The target was Snapin, a small SNARE-associated protein. The site lay on its helices, where a nonpolar patch of alanine, cysteine, valine and leucine sat among charged side chains, many of them arginines.

Snapin sequence: MAATAGLSSPAGPVDRDVFAEGLLEFLRPAVGQLDSHVHAVRESQVELREHIDSLAAELCRINEDQKVALDLDPYVKKLLNARRRVVLVNNILQNAQERLRRLSHSVGKETARRKAFLDTSSNYPHSSPSK

The binder was an antibody Fv, starting from: VH: EVQLQESGPSLVKPSQTLSLTCSVTGDSSTYDGWNWIRKFPGNKLEYMGYIDYEDYTGYNPSLESRISITRDTSKNQYYLQLNSVTTEDTATYFCARTNIFGYLDYWGQGTTLTVSS VL: QAVVTQESALTTSPGETVTLTCRSSTGAVTTGNYANWVQEKPDHLFTGLIGGTSNRLPGVPARFSGSLIGDKAALTITGAQTEDEAIYFCALQYNLLNVFGGGTKLTVL

Computed backbone of the complex, before any changes:
């Protein structure tokens, strides 16, 4: 259960709109930073997969050329299992980025809906925290 | 240097199960992956899924409830099963190899399936 | 669900350079999408050309090259020949699963 110390209960539509816009200003740069970090991790995972693939291919070539004396199959299997784990991590990260994108879109739609409502109903003051 | 050949029925009725076989000859690697792809009338390709050398499978989410890919390594054969077919499953079906890097290099000639009453 | 988009048709002449592109609905195409390019000639003759974005497959003519250009994967044919008239598909990987584009019909006149 999260504590909301420092947040006031909305008394009316204006107070709630100011609060919502303040949350948006806080969340936008945080979402951007998170997206940047996730992108950097995903790039690192792609590089790791490429190294795994290269090493596995070299072991496969050696294993086929030797035929008898050296059994590299267990090591190729370990490398390919590691590749599956890298792909899984990338899938988790991609899903996280997609959820962040959907959240940003939903917030944009709600902001536009509230603005349209206020323009047709009454004149409420809107204030956005400046960066 | 790798040859793939699809085989199976050319006509199936709606609600039946489609079963296709990919027979592989030539110089394949133990570590290759095997894929099923279909081409609809109108030239759209759909990737259906794969099976790897340890029997791990991955399926297109749109087919996941109906598809099964299996293999028999002693026969070097790979099998596609698609349950509860409809006329929307009418297509030419291909098997294709992926090498260890995931490159789709060799394809079969395809087998055309029509689903109709 | 990702959508992969290609030009529907392009026309070129023998000796000219032509570039086909492949775009992802999820954002910029990266090497992590392991782009594959395949060529389809009449009677369902499919042949792999490029894998892993830029790696030419064995036996593929040197005039074919793969790259990333901007946010897209690209197949470039340098010095197109009449036998290059075909349909070209790209595939982008998401979680080891390929998603094909709609194909580009290349005409060489």
């Amino acid at each position: 259960m999260a504590a909301t110390a420092g947040l006031s209960s909305p008394a009316g539509p204006v107070d709630r709109d100011v609060f919502a816009e303040g949350l948006l200003e806080f969340l936008r740069p945080a979402v951007g930073q998170l997206d940047s970090h996730v992108h950097a991790v995903r790039e690192s995972q792609v590089e790791l997969r490429e190294h795994i693939d290269s090493l596995a291919a070299e072991l496969c070539r050696i294993n086929e050329d030797q035929k008898v004396a050296l059994d590299l199959d267990p090591y190729v299997k370990k490398l390919l299992n590691a590749r599956r784990r890298v792909v899984l991590v990338n899938n988790i990260l991609q899903n996280a980025q997609e959820r962040l994108r959907r959240l940003s879109h939903s917030v944009g739609k709600e902001t536009a809906r509230r603005k349209a409502f206020l323009d047709t109903s009454s004149n409420y003051p809107h204030s956005s925290p400046s960066k | 240097e790798v040859q793939l050949q699809e085989s199976g029925p050319s006509l199936v009725k709606p609600s039946q199960t489609l079963s296709l076989t990919c027979s592989v000859t030539g110089d394949s690697s133990t570590y290759d992956g095997w894929n099923w792809i279909r081409k609809f009338p109108g030239n759209k390709l759909e990737y259906m899924g794969y099976i790897d050398y340890e029997d791990y499978t991955g399926y297109n989410p749109s087919l996941e409830s109906r598809i099964s890919i299996t293999r028999d390594t002693s026969k070097n054969q790979y099998y596609l099963q698609l349950n509860s077919v409809t006329t929307e499953d009418t297509a030419t079906y291909f098997c294709a190899r992926t090498n260890i890097f995931g490159y789709l290099d060799y394809w079969g000639q395809g087998t055309t399936l029509t689903v109709s009453s | 669900q990702a959508v992969v988009t290609q030009e529907s048709a392009l026309t070129t002449s023998p000796g000219e350079t032509v570039t086909l592109t492949c775009r992802s609905s999820t954002g910029a195409v990266t090497t992590g999408n392991y782009a594959n390019w395949v060529q389809e000639k009449p009677d369902h003759l499919f042949t792999g050309l490029i894998g892993g974005t830029s790696n030419r497959l064995p036996g593929v003519p040197a005039r074919f090259s793969g790259s990333l250009i901007g946010d897209k994967a690209a197949l470039t044919i340098t010095g197109a020949q009449t036998e290059d008239e075909a349909i070209y598909f790209c595939a982008l990987q998401y979680n080891l699963l390929n998603v094909f584009g709609g194909g580009t019909k290349l005409t060489v006149l």

HC and LC mark the binder's heavy and light chains, each numbered sequentially rather than by an antibody scheme; residues with no chain label are Snapin's. All structures and binding effects here came from computation, not experiment.

In the starting model, HC Tyr31, HC Tyr53 and HC Ile100 covered the patch around Cys60, Val76 and Leu80. HC Asp52 and HC Glu54 formed salt bridges with Arg84, while the light chain reached Arg49, Val87 and Asn91. Each step was built on, and compared with, the best design so far, the incumbent.

Step 1 changed HC Tyr31 to Trp and HC Gly102 to Leu, and the result ranked far better. The tryptophan gave up tyrosine's hydrogen bond to Asp73 and its contact with Cys60, lying instead across Asp73, Val76, Lys77 and Leu80. The leucine rested against Arg83, where glycine had made no lasting contact. Nearby, HC Tyr53 left Lys77 and hydrogen-bonded to Arg84 and the Leu80 backbone, while HC Glu54 gained a salt bridge to Lys77. Both larger side chains plausibly buried more surface, though their shares could not be separated. This became the incumbent.

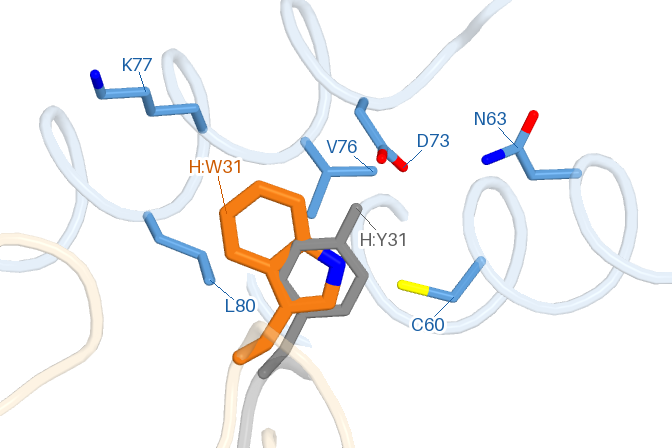
HC Tyr31 to Trp near Snapin's Asp73, Val76, Lys77 and Leu80, with the old side chain gray, the new one orange and target residues blue. Dashes in these pictures mark polar contacts in a single prediction; a bond that most other predictions lack is treated as absent in the text.

Step 2, HC Phe101 to Pro with LC Tyr34 to Asn, was expected to reduce affinity sharply. The phenylalanine had lain against Asp53 and Ala57, and the tyrosine against Arg49 and Glu50. The variant could not be placed reliably, so its contacts were unknown. Losing both rings, or constraining the heavy chain's third loop with proline, may have been responsible. Neither mutation was kept.

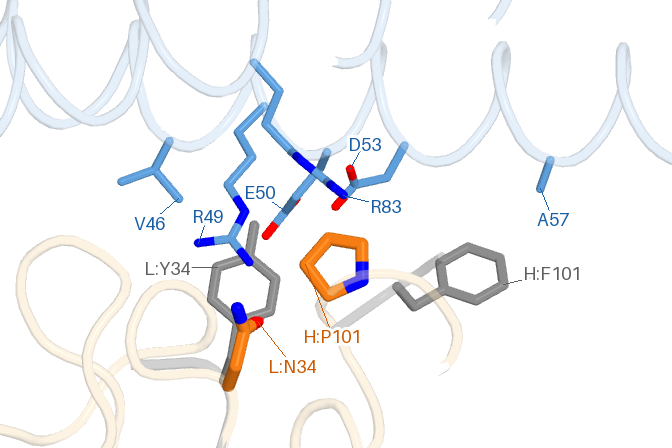
HC Phe101 to Pro and LC Tyr34 to Asn, overlaid on the earlier design's pose beside Snapin's Arg49, Glu50, Asp53 and Ala57.

In step 3, HC Tyr56 to Trp and LC Thr31 to Ser left the ranking about level. The bigger ring leaned on Arg84 just as tyrosine had, and the serine only grazed Val46 and Glu50, much as threonine had grazed Glu50. The incumbent stayed.

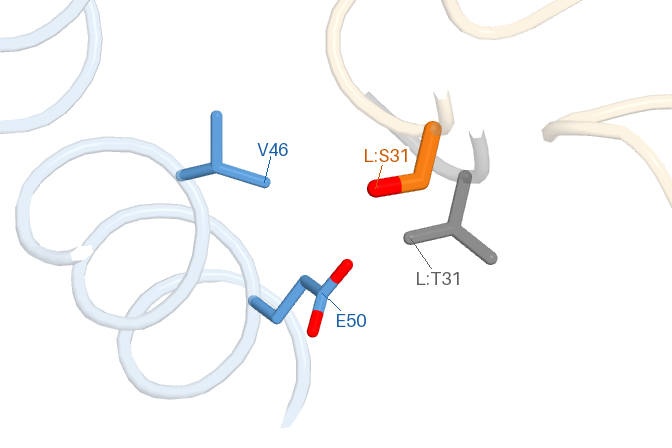
LC Thr31 to Ser beside Snapin's Val46 and Glu50.

Step 4 paired HC Asp52 to Phe with LC Tyr34 to Ile and ranked far worse. No trustworthy bound arrangement emerged, and the pair was dropped. Phenylalanine could not reproduce the aspartate's salt bridge to Arg84 and may have been too bulky for its place, while isoleucine replaced the ring that had met Arg49 and Glu50. This step alone could not assign the blame.

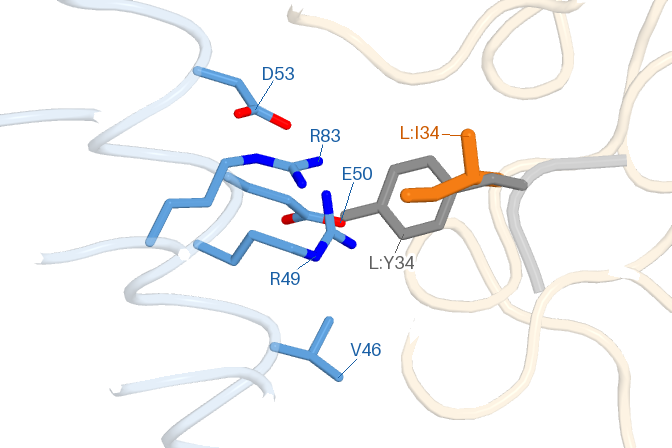
LC Tyr34 to Ile with Snapin's Val46, Arg49, Glu50 and Asp53.

Step 5 introduced LC Thr31 to Lys and LC Gln93 to Glu, which together were expected to enhance affinity. The glutamine's hydrogen bond to Arg49 became a salt bridge, since glutamate offered nearly the same shape with a complementary charge. The lysine only brushed Val46 and Glu50. That made the new salt bridge the likelier cause, although a longer-range attraction between the lysine and Glu50 could have contributed. Both mutations were carried forward.

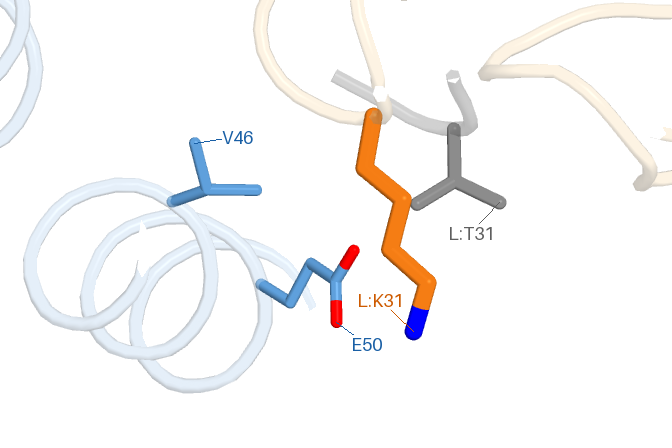
LC Thr31 to Lys next to Snapin's Val46 and Glu50.

Step 6 reverted HC Trp31 to Tyr and changed HC Phe101 to Leu, with little effect on predicted affinity. Tyrosine recovered the hydrogen bond to Asp73 but lost Lys77 and Leu80, while leucine kept phenylalanine's contacts with Asp53 and Ala57. HC Tyr53 lost its hydrogen bonds to Asn81 and Arg84, and HC Ser29 gained one to Glu64. The incumbent was retained. The tolerated reversion hinted that HC Leu102 had mattered in step 1, without proving it.

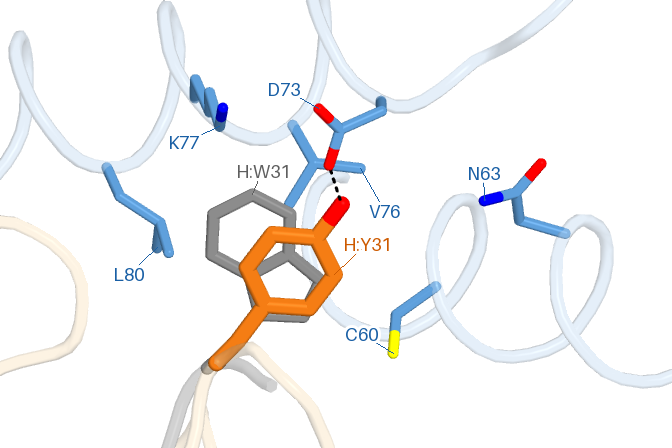
HC Trp31 to Tyr among Snapin's Cys60, Asp73, Val76, Lys77 and Leu80.

With HC Tyr53 to Phe and HC Ile100 to Leu, step 7 ranked about the same. Removing the hydroxyl cost the hydrogen bonds to Asn81 and Arg84, but the ring stayed on Leu80 and picked up Lys77. Leucine, like isoleucine, covered Ala56, Ala57 and Leu80 and kept the backbone hydrogen bond to Arg83. Nonpolar coverage apparently sufficed at both positions, but neither mutation was adopted.

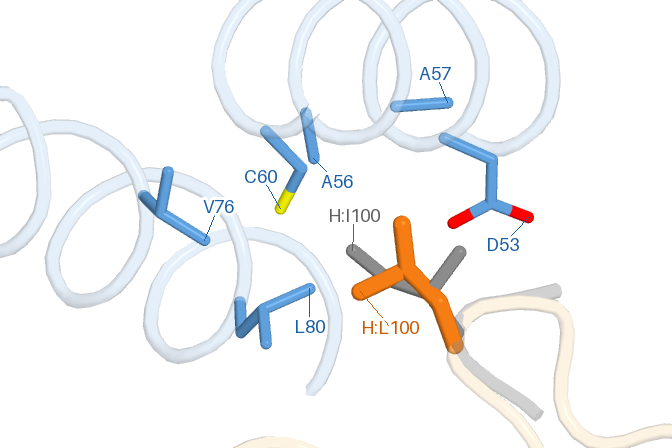
HC Ile100 to Leu near Snapin's Ala56, Ala57, Cys60 and Leu80.

Step 8 tried LC Tyr34 to Phe and LC Asn95 to Arg, a pair expected neither to help nor to hurt. Phenylalanine sat against Arg49 as tyrosine had, suggesting the hydroxyl was dispensable. Arginine kept the contact with Asn91 and added a hydrogen bond to it, perhaps worth little where water could compete. The incumbent stood.

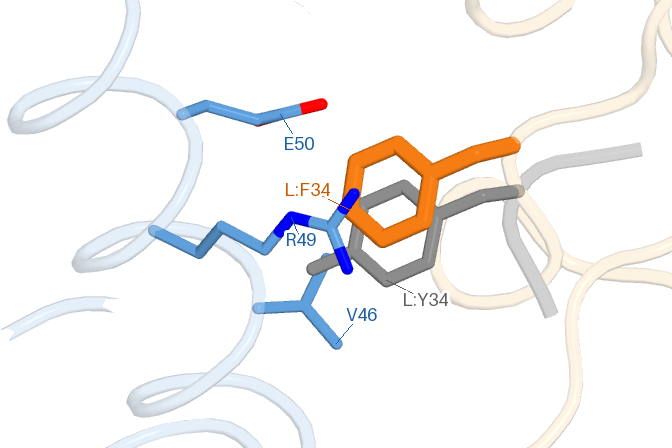
LC Tyr34 to Phe alongside Snapin's Val46, Arg49 and Glu50.

In step 9, HC Trp31 to Phe and LC Leu96 to Tyr roughly tied with the incumbent. The smaller ring reached all of tryptophan's partners. The new tyrosine kept Val87, lay against Arg84 and hydrogen-bonded to Arg83 and the Arg84 backbone, but HC Tyr53 lost its bonds to Asn81 and Arg84. Gains and losses may have cancelled, and the variant was set aside.

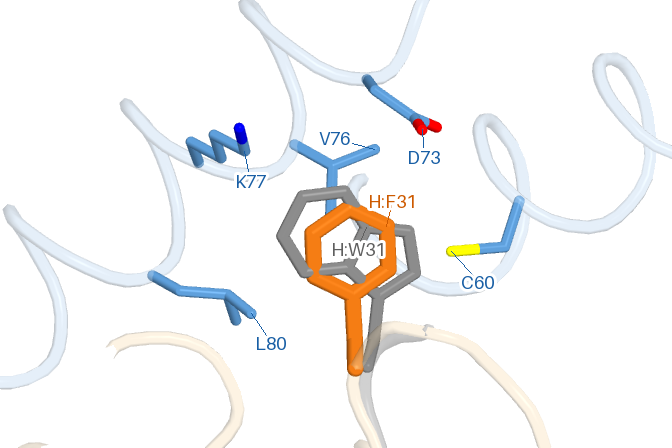
HC Trp31 to Phe with Snapin's Cys60, Asp73, Val76, Lys77 and Leu80.

Step 10 made HC Asp52 to Asn and HC Tyr53 to Asn, and expected affinity was essentially unchanged. Neither asparagine held a stable contact, so the aspartate's salt bridge and the tyrosine's packing and hydrogen bonds all disappeared. HC Tyr56 gained a hydrogen bond to Arg84 and HC Glu54 settled against Lys77, but the contacts did not fully explain the tolerance. Lost charge alone now seemed an unlikely explanation for step 4. The incumbent remained.

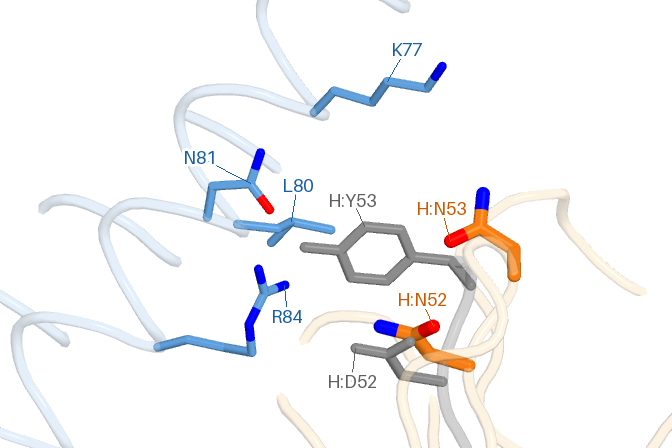
HC Asp52 to Asn and HC Tyr53 to Asn near Snapin's Lys77, Leu80, Asn81 and Arg84.

Step 11, HC Tyr56 to Arg plus LC Lys31 to Arg, ranked on a par with the incumbent. LC Arg31 formed a salt bridge with Glu50. HC Arg56 hydrogen-bonded to Asn81 but put a positive charge beside Arg84, which lost its salt bridge to HC Glu54 and gained a hydrogen bond to HC Tyr50. Repulsion may have offset the new attractions, and neither mutation was retained.

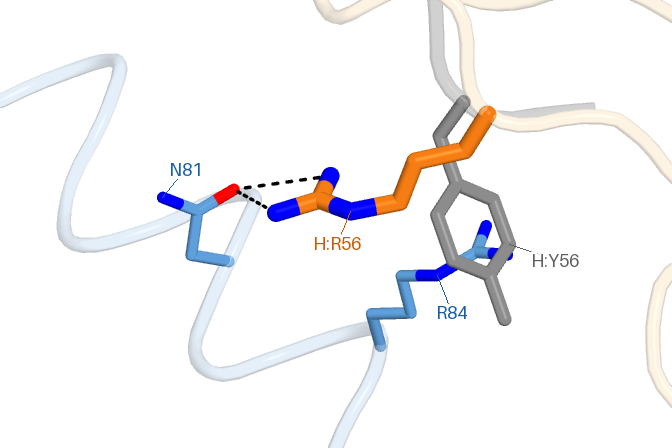
HC Tyr56 to Arg beside Snapin's Asn81 and Arg84.

Step 12 combined HC Trp31 to Arg with HC Tyr56 to Thr and was expected to hurt. Arginine paired with Asp73 and still touched Cys60 and Val76, but no longer covered Lys77 or Leu80, and HC Glu54 lost its salt bridge to Lys77. Threonine still met Arg84. An aromatic ring may have suited the patch better than a flexible, charged chain, though the small threonine could also have cost something. The pair was discarded.

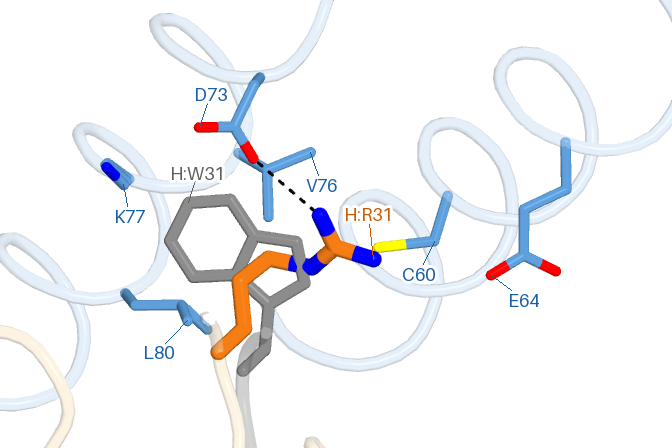
HC Trp31 to Arg among Snapin's Cys60, Asp73, Val76, Lys77 and Leu80.

In step 13, HC Glu54 to Asp and LC Tyr34 to Pro ranked better. The shorter acid gave up Arg84 and lay against Lys77, keeping that salt bridge. Proline hardly reached Arg49, where tyrosine had packed, yet new contacts appeared elsewhere: LC Asn33 hydrogen-bonded to Gln94, LC Asn95 met Leu88, and LC Leu96 met Arg84. The light chain may have settled differently, though neither mutation was tested alone. Since the LC Tyr34 ring could be lost here, suspicion for steps 2 and 4 shifted toward their heavy-chain mutations. This variant became the incumbent.

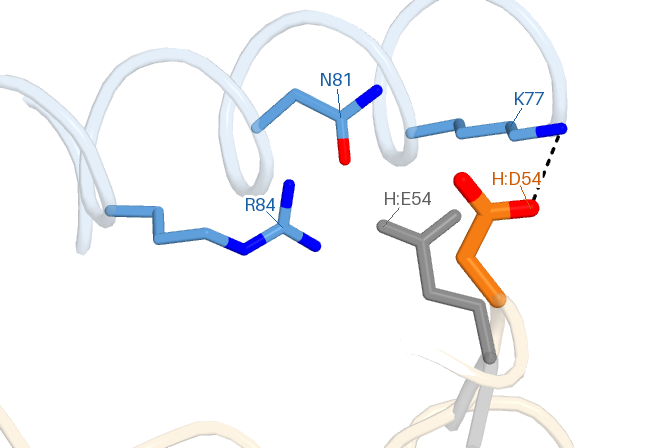
HC Glu54 to Asp with Snapin's Lys77, Asn81 and Arg84.

Step 14 brought HC Tyr56 to Met and LC Leu96 to Tyr, and the ranking barely moved. Methionine took over the packing against Arg84. The new tyrosine again hydrogen-bonded to Arg83 and the Arg84 backbone, while HC Tyr53 lost its bond to the Leu80 backbone and HC Asp54 its packing against Lys77. As in step 9, the added bonds came with no net gain, and the incumbent held.

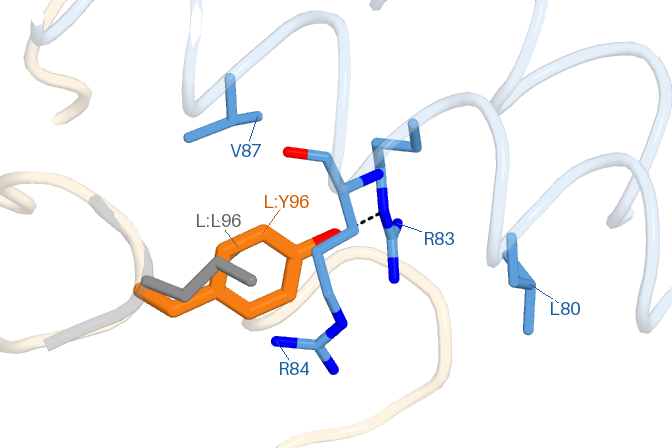
LC Leu96 to Tyr near Snapin's Leu80, Arg83, Arg84 and Val87.

The best design overall came from step 13 and ranked far better than the start, with a confidently predicted interface. It carried HC Tyr31 to Trp, HC Glu54 to Asp, HC Gly102 to Leu, LC Thr31 to Lys, LC Tyr34 to Pro and LC Gln93 to Glu.

Its sequence: VH: EVQLQESGPSLVKPSQTLSLTCSVTGDSSTWDGWNWIRKFPGNKLEYMGYIDYDDYTGYNPSLESRISITRDTSKNQYYLQLNSVTTEDTATYFCARTNIFLYLDYWGQGTTLTVSS VL: QAVVTQESALTTSPGETVTLTCRSSTGAVTKGNPANWVQEKPDHLFTGLIGGTSNRLPGVPARFSGSLIGDKAALTITGAQTEDEAIYFCALEYNLLNVFGGGTKLTVL

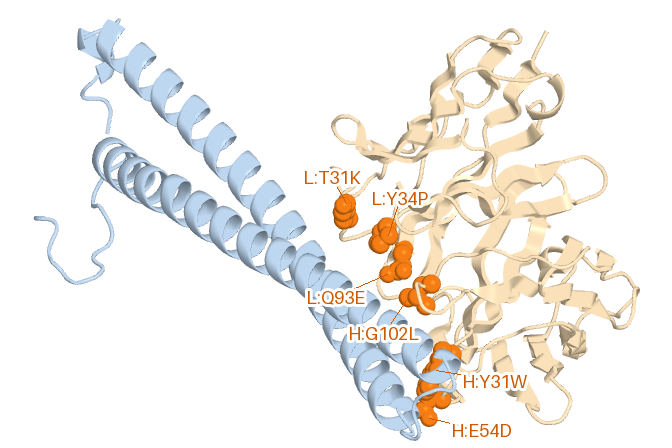
The whole final complex, with Snapin pale blue, the binder pale orange and side chains that differ from the start as orange spheres.

Against Snapin, the predictions favored nonpolar coverage of the patch from Ala56 and Cys60 across to Leu80. That meant an aromatic residue at HC 31, where Trp, Phe and Tyr all served, Ile or Leu at HC 100, and Phe or Leu at HC 101. Leucine at HC 102 extended the packing to Arg83, and Leu or Tyr at LC 96 covered Val87. Around this core, they favored acids facing Snapin's basic residues, namely Glu at LC 93 for Arg49 and Asp at HC 54 for Lys77, which arrived with LC Lys31 and LC Pro34 respectively. Near Arg84, a small polar residue suited HC 52, while HC 56 accepted several large side chains.

The predictions disfavored designs with a bulky ring at HC 52, proline at HC 101, or arginine at HC 31 together with threonine at HC 56, though each warning rested on paired mutations. Designs with extra hydrogen bonds from LC 95 or LC 96 showed no expected gain in affinity.